# Reviewing a nanobody against a DUF1934 protein

The target was a DUF1934 domain-containing protein from Eubacteriales, possibly one domain of a longer chain. The site lay mostly on its strands, with some loops, and mixed hydrophobic and charged side chains.

Target sequence: MEKILIEIKGTQRYGKDTDVTELTTFGTIRDDGVAYIIRYKEELEEPEESVTVTVRVNKDESAVEMTRSGRSHASLLIERSKRHLCNYGTEFGNMLMGVYGRDIEADIENGRFDFEYDIDFNGAVASQNKVRLSFYKTAQ

Starting nanobody (VHH): QVQLVESGGGLVQAGGSLRLSCAASGFDIEVLPTAWYRQAPGKEREWVAAILNPDGDIKYADSVKGRFTISRDNAKNTVYLQMNSLKPEDTAVYYCYVFPFRDYWGQGTQVTVSA

This is the structural model for those sequences.
Amino acid sequence: MEKILIEIKGTQRYGKDTDVTELTTFGTIRDDGVAYIIRYKEELEEPEESVTVTVRVNKDESAVEMTRSGRSHASLLIERSKRHLCNYGTEFGNMLMGVYGRDIEADIENGRFDFEYDIDFNGAVASQNKVRLSFYKTAQ
Amino acid sequence: QVQLVESGGGLVQAGGSLRLSCAASGFDIEVLPTAWYRQAPGKEREWVAAILNPDGDIKYADSVKGRFTISRDNAKNTVYLQMNSLKPEDTAVYYCYVFPFRDYWGQGTQVTVSA
Repeated sequence: MEKILIEIKGTQRYGKDTDVTELTTFGTIRDDGVAYIIRYKEELEEPEESVTVTVRVNKDESAVEMTRSGRSHASLLIERSKRHLCNYGTEFGNMLMGVYGRDIEADIENGRFDFEYDIDFNGAVASQNKVRLSFYKTAQ
Repeated sequence: QVQLVESGGGLVQAGGSLRLSCAASGFDIEVLPTAWYRQAPGKEREWVAAILNPDGDIKYADSVKGRFTISRDNAKNTVYLQMNSLKPEDTAVYYCYVFPFRDYWGQGTQVTVSA
């Protein structure tokens, strides 16, 4: 398990409107032989509201599993050219999301993972999403 | 850029009413599930009411059923919380929240209910 500095850029499209978010934080990366696994925290204003994010990127670029764990939880399976139903757990119940993988690029040599996916609720497209993880080894 | 701006809070006597607004930009409220949360001093943030899309199913916490009504105006891209029969225990900062994959919170609006 190796310590890294991570830049996360998220782009979300809601029809013609676009939102871009950026976060720079510390995290870890490991290699389990099949996938690269990145883990980091998103600090929120309430410490008990912080979110742990785990991103498992298959080396063959077939799939990404992204887990967000906090007050609400989700585990997204993003598989190239396939739609999966994912459970999104909230304090008021669970919702089913459709997650369709569009593209996955795992460029370990340049420290960059990119993936694109669509979110829907009952087939109604909610957002089109693009995530870029750029990471750098830290001198420790 | 996704932004959520709450307004409509204030000081009100018990039994009174307030209407909170959450103006959203950067996404269509018709598409994404939205909710109201509240946080009283010294307590954890708790959910109050939610609209689940696309079916528009509405959920309320037991403590507010029959007194609070969540609604939306898609033309104004705004979610509302109508709070009636307010009690001192409803005193909190009220937040609007959008699901599912980023924790987009508004800055909150203070509601204070005096006896």

All structures and binding effects here came from computation, not measurement. Numbering runs sequentially along each chain rather than by an antibody scheme. Every substitution was made in the binder, and each round was compared with the incumbent, the best design up to that point.

## Round 1

Pro100 to Val changed a CDR3 residue that packed against target Tyr88, Met97 and Phe121. In this variant, the predicted bond with the target was stronger than in the starting design, and it became the incumbent. Val100 lay against target Tyr14 and Ile119, while binder Tyr37 and Tyr97 gained contact with target Phe92. Removing proline's backbone constraint may have let the loop settle better while staying hydrophobic.

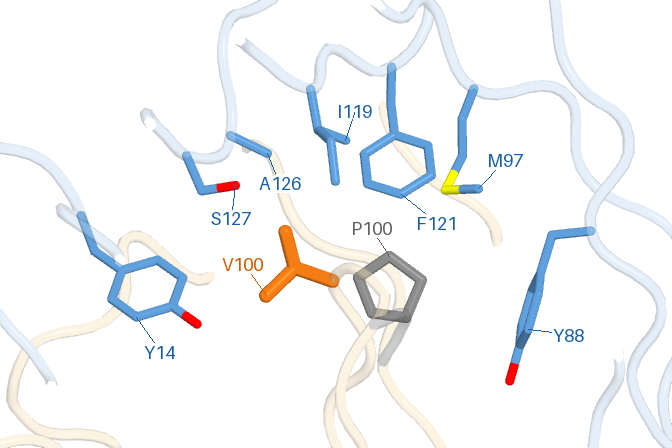
Pro100 to Val near target Tyr14, Tyr88 and Ile119, with the old side chain gray, the new one orange and target residues blue. Only one of the repeated predictions is pictured each time, with dashes for its possible hydrogen bonds; only those that persist from model to model count as bonds in the text.

## Round 2

Phe27 to Met in CDR1 came with Lys59 to Arg in CDR2. Phe27 had rested on target Tyr14, and Lys59 had grazed target Phe92. The variant was a stronger predicted binder, and both substitutions were kept. Met27 preserved the Tyr14 contact, perhaps fitting more flexibly, and Arg59 hydrogen-bonded to the Phe92 backbone. Their contributions could not be separated here.

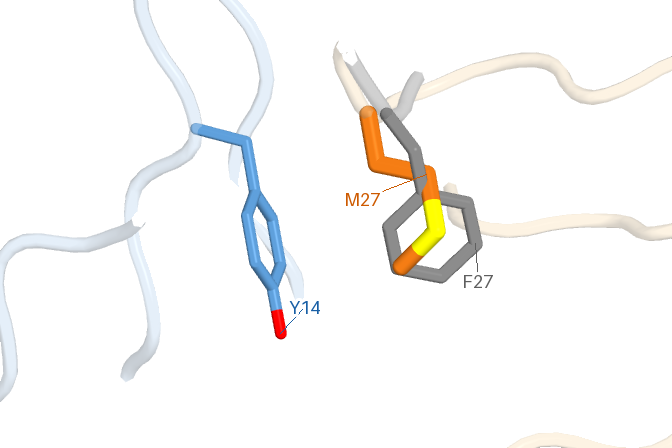
Phe27 to Met beside target Tyr14.

## Round 3

Pro54 to Val in CDR2 was paired with Val100 to Trp. Pro54 had touched target Phe121, and Val100 target Tyr14 and Ile119. Introduced together, they were a large setback for predicted binding and were dropped. Val54 only brushed target Asn122. Trp100 reached target Tyr14, Ala126 and Ser127, but binder Met27, Leu32 and Phe101 lost contacts, suggesting that its bulk displaced its neighbors.

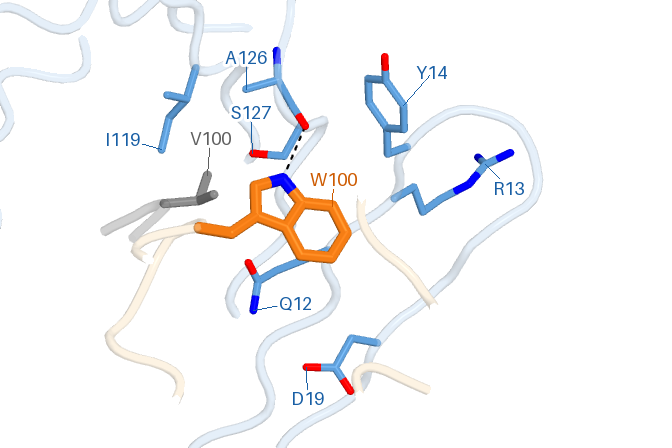
Val100 to Trp near target Tyr14, Ile119, Ala126 and Ser127.

## Round 4

Gly26 to Arg, Met27 to Arg and Leu32 to Asp all fell in CDR1. Gly26 had skirted target Tyr14 and Asp17, Met27 had packed on Tyr14, and Leu32 on target Phe121 and Ala126. Bearing these substitutions, the binder was predicted to bind far less strongly, so the incumbent stayed. No reliable pose emerged. Placing charges against hydrophobic surface was a plausible cause.

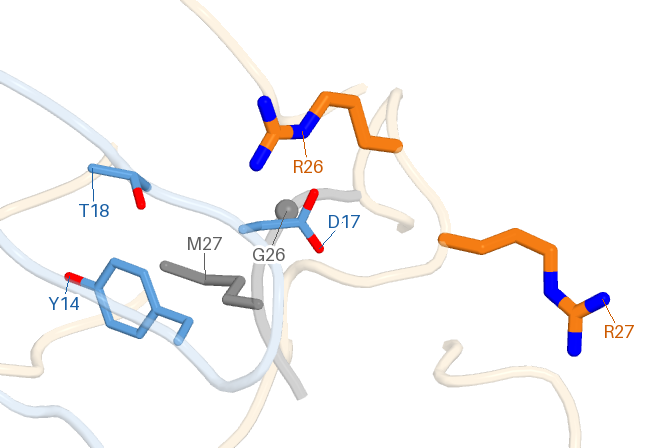
Gly26 to Arg and Met27 to Arg, laid onto the earlier pose near target Tyr14, Asp17 and Thr18.

## Round 5

Asn53 to Pro replaced a CDR2 residue with no consistent target contact. It appeared to improve predicted binding and was carried forward. Pro53 packed against target Phe121, and binder Gln1 gained a backbone hydrogen bond with target Thr18. Proline probably supplied a nonpolar surface for the aromatic ring while stiffening the loop.

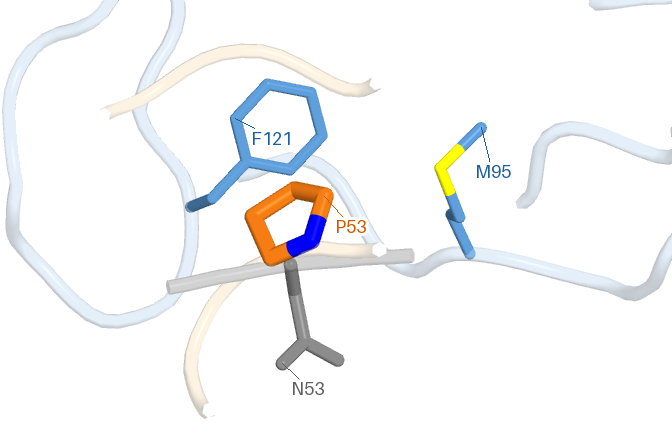
Asn53 to Pro beside target Met95 and Phe121.

## Round 6

Tyr97 to Leu, Val100 to Gly and Tyr104 to Asp altered CDR3. Tyr97 had contacted target Phe92, and Val100 target Tyr14 and Ile119. Tyr104 had packed on Tyr14 and hydrogen-bonded to it and to target Asp19. The set was predicted to be detrimental to binding and was discarded. Leu97 and Gly100 held no steady contacts, and Asp104 sat near the like-charged Asp19. Lost packing and repulsion may both have contributed.

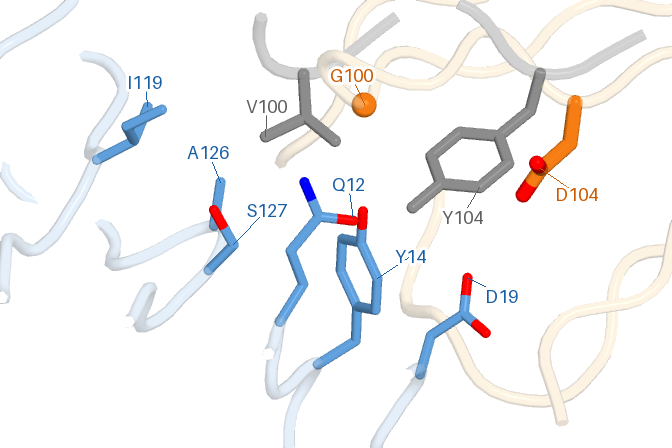
Val100 to Gly and Tyr104 to Asp near target Tyr14, Asp19 and Ile119.

## Round 7

Val31 to Asn changed a CDR1 residue in glancing contact with target Phe121, Ala124, Val125 and Ala126. In this variant, the modelled bond was about as strong as in the incumbent, which was retained. Asn31 still brushed Phe121 and Ala124, so the position seemed peripheral enough to accept a polar group.

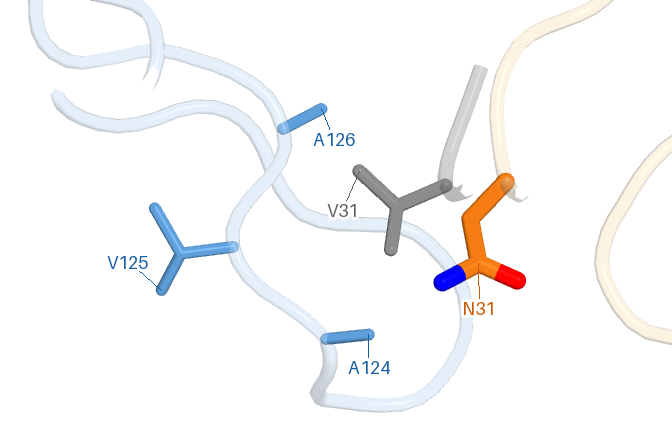
Val31 to Asn beside target Ala124, Val125 and Ala126.

## Round 8

Pro33 to Lys replaced a CDR1 residue nestled against target Met95 and Phe121. The variant was a far weaker predicted binder and was set aside. It could not be placed on the target with confidence. A long, charged side chain probably suited this hydrophobic patch poorly, and proline may also have shaped the loop.

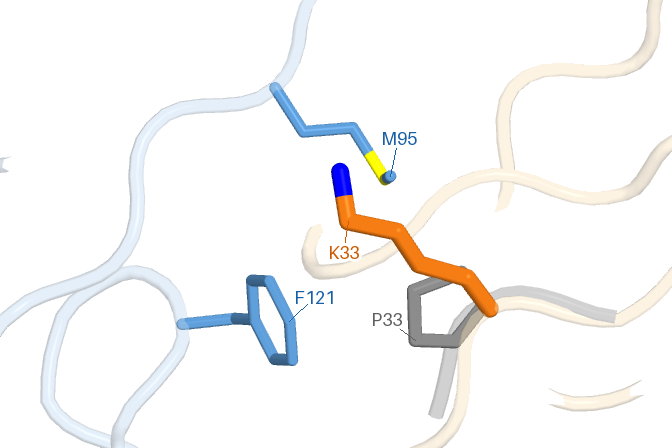
Pro33 to Lys, laid onto the earlier pose beside target Met95 and Phe121.

## Round 9

Arg59 to Tyr changed the residue that hydrogen-bonded to the backbone of target Phe92. Introduced into this binder, it was a large setback for computed binding, and Arg59 stayed. Tyr59 made only slight contact with Phe92, and binder Arg102 lost its contact with target Thr21. The contacts did not fully explain the drop, though a rigid, neutral ring may suit this spot less than a flexible, positive chain.

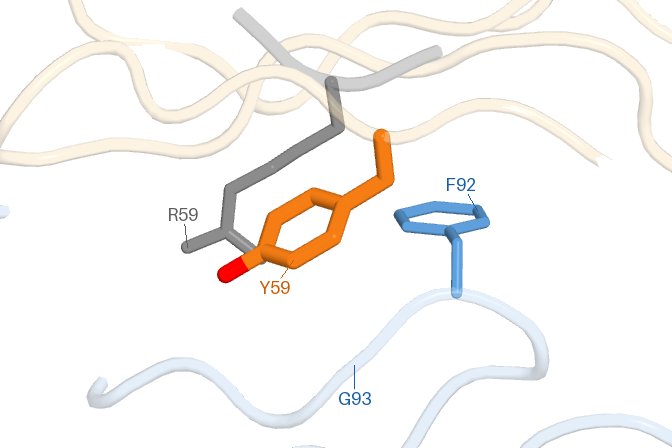
Arg59 to Tyr near target Phe92 and Gly93.

## Round 10

Asp28 to Gln in CDR1 accompanied Phe101 to Trp and Arg102 to Ile in CDR3. Asp28 had no steady contact, while Phe101 lay on target Met66, Arg68, Ala74 and Leu76. Arg102 hydrogen-bonded to target Gln12, touched Thr21 and formed a salt bridge with Asp19.

Bearing all three, the binder was predicted to bind more strongly and became the incumbent. Trp101 kept the old contacts and added target Thr67, Ile102 packed on Gln12, and Gln28 remained free. Binder Val2 and Tyr104 gained contacts with Asp19. The larger ring may have covered its patch better, although no substitution was isolated.

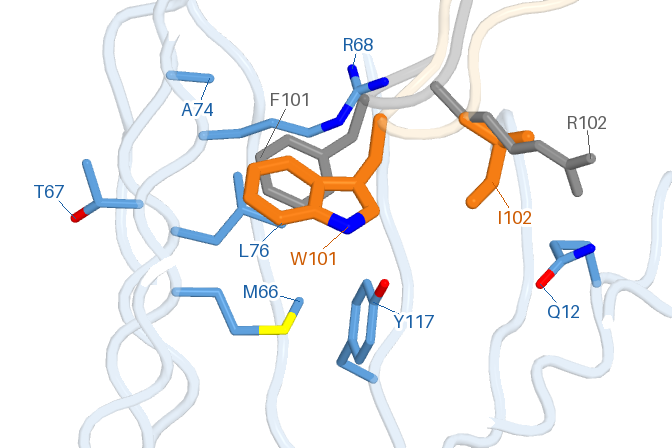
Phe101 to Trp and Arg102 to Ile among target Gln12, Met66, Thr67, Arg68, Ala74 and Leu76.

## Round 11

Pro54 to Ile was combined with Phe99 to Trp and Tyr104 to Ser in CDR3. Pro54 had contacted target Phe121 and Asn122, Phe99 target Tyr88, and Tyr104 target Tyr14 and Asp19. The combination appeared to impair predicted binding severely and was dropped. Trp99 reached target Tyr88, Met97, Ile119 and Phe121, but binder Val100 lost Ile119. Ile54 only grazed target Leu96, and Ser104 made no lasting contact. Crowding at 99 and the loss of Tyr104 were both possible causes.

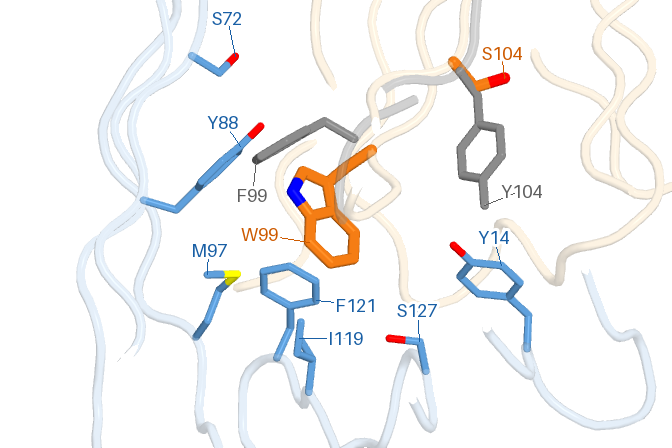
Phe99 to Trp and Tyr104 to Ser near target Tyr14, Tyr88, Met97, Ile119 and Phe121.

## Round 12

Ala50 to Tyr in CDR2 came with Phe99 to Leu and Trp101 to Ser. Ala50 had packed on target Phe92, Phe99 on target Tyr88, and Trp101 on the patch around target Met66 and Leu76. The set was predicted to be highly detrimental to binding and was not kept. No dependable pose was found. Serine may have left the patch uncovered, and tyrosine may have crowded Phe92.

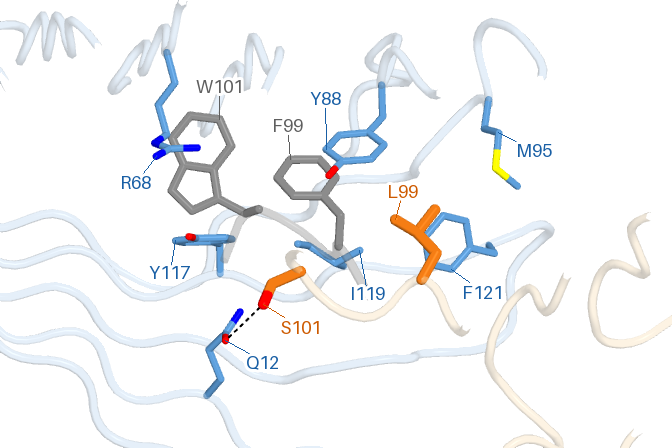
Trp101 to Ser and Phe99 to Leu, with target Arg68, Tyr88 and Tyr117.

## Round 13

Arg59 to Lys restored the original residue in place of the one bonded to the target Phe92 backbone. In this variant, the computed bond with the target was about as strong as in the incumbent, and Arg59 was retained. Lys59 only skimmed Phe92, so the hydrogen bond seemed dispensable. With round 9, this suggested that charge or flexibility mattered more.

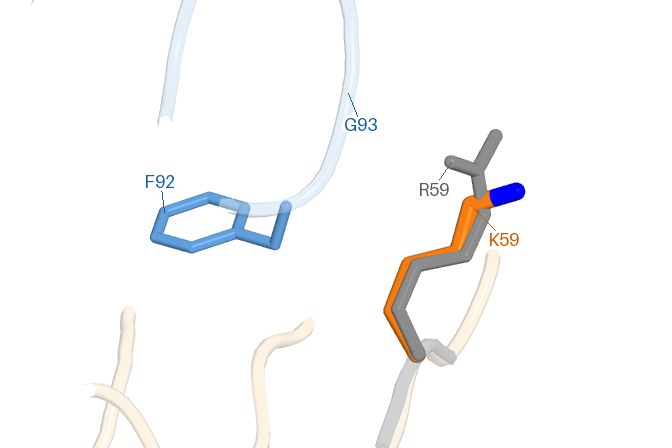
Arg59 to Lys near target Phe92 and Gly93.

## Round 14

Leu52 to Ile in CDR2 joined Phe99 to Gly and Asp103 to Glu in CDR3. Leu52 had packed on target Phe92 and Met95, Phe99 had touched target Tyr88, and Asp103 had formed a salt bridge with target Arg68.

The variant was a stronger predicted binder and became the incumbent. Ile52 kept both contacts, Gly99 made no steady ones, and binder Val100 shifted from target Tyr14 onto Tyr88. Glu103 held the salt bridge and added hydrogen bonds to target Ser72 and Tyr88. Glycine may have made room for the longer acid, but the credit belonged to the set.

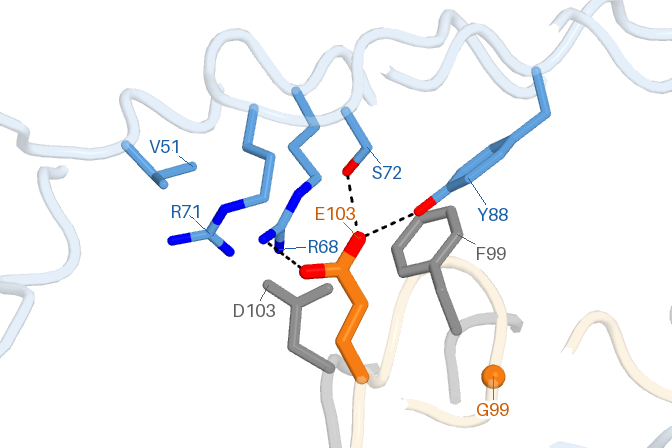
Asp103 to Glu and Phe99 to Gly near target Arg68, Ser72 and Tyr88.

## Round 15

Pro54 to Glu, Val100 to Trp and Glu103 to Tyr came together. Pro54 had touched target Phe121 and Asn122, and Val100 target Tyr88, Met97, Ile119 and Phe121. Glu103 had bonded to target Arg68, Ser72 and Tyr88. The set was a large setback for predicted binding and was discarded. Trp100 kept much of the packing, but Glu54 only brushed target Leu96 and Asn122, and Tyr103 found no steady partner. Losing the polar network probably hurt, as may the bulk at 100.

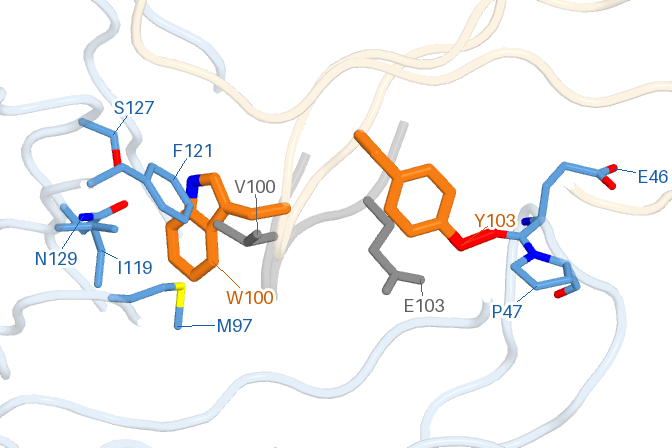
Val100 to Trp and Glu103 to Tyr, with target Met97, Ile119 and Phe121.

## Round 16

Pro54 to Gln alone replaced the residue against target Phe121 and Asn122. Bearing it, the binder was predicted to bind with roughly unchanged strength, and the incumbent stood. Gln54 kept Phe121, packed on target Leu96 and hydrogen-bonded to its backbone, while binder Pro53 lost target Met95. These gains and losses may have balanced, and proline did not seem essential at 54.

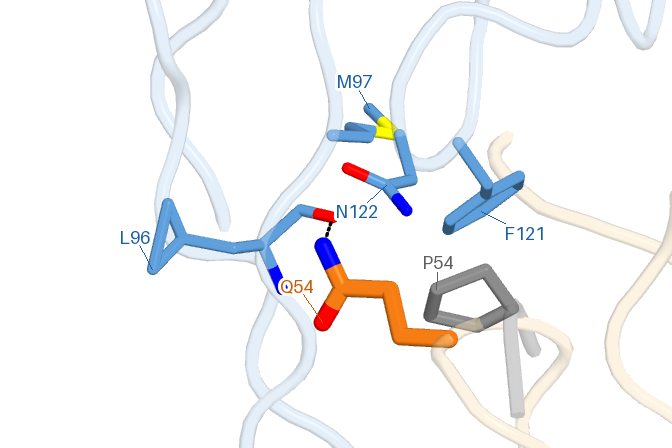
Pro54 to Gln among target Leu96, Phe121 and Asn122.

## The best design

The round 14 design, carrying the substitutions from rounds 1, 2, 5, 10 and 14, was the best overall. It was predicted to bind far better than the start, with a confidently modelled interface.

Final sequence: QVQLVESGGGLVQAGGSLRLSCAASGMQIEVLPTAWYRQAPGKEREWVAAIIPPDGDIRYADSVKGRFTISRDNAKNTVYLQMNSLKPEDTAVYYCYVGVWIEYWGQGTQVTVSA

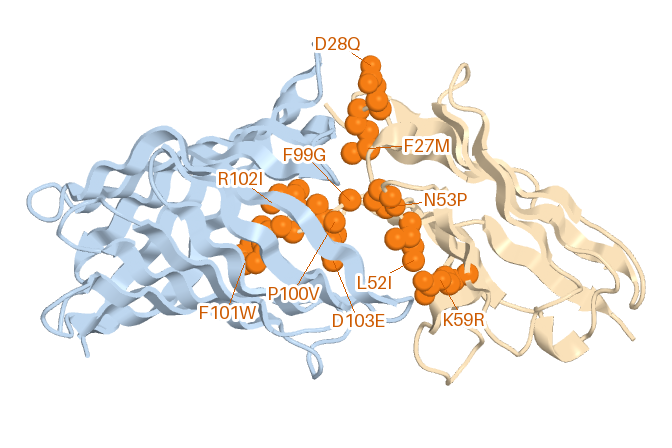
The whole final complex, with the target pale blue, the binder pale orange and side chains that differ from the start as orange spheres.

## What this target wants

The predictions favored hydrophobic cover of target Phe92, Met95 and Phe121. Binder Pro33, Ile52 and Pro53 supplied compact nonpolar side chains there, while Ala50, Tyr37, Trp47 and Tyr97 surrounded Phe92.

In CDR3, they favored a modest hydrophobic residue at 100, with valine against target Tyr88, Met97, Ile119 and Phe121, and a large aromatic at 101 over target Met66 and Leu76. The best design paired Gly99 with Glu103, which reached target Arg68, Ser72 and Tyr88. Its Tyr104 engaged target Tyr14 and Asp19, with Met27 and Leu32 also on Tyr14. Binder position 59 accepted arginine or lysine, 31 tolerated asparagine, and 54 tolerated glutamine.

The clearest things to avoid were lysine at 33 and tyrosine at 59, each tested alone. Evidence from combined substitutions also argued against charges at 27 and 32, tryptophan at 99 or 100, and removing the aromatic at 101 or 104 or the acid at 103.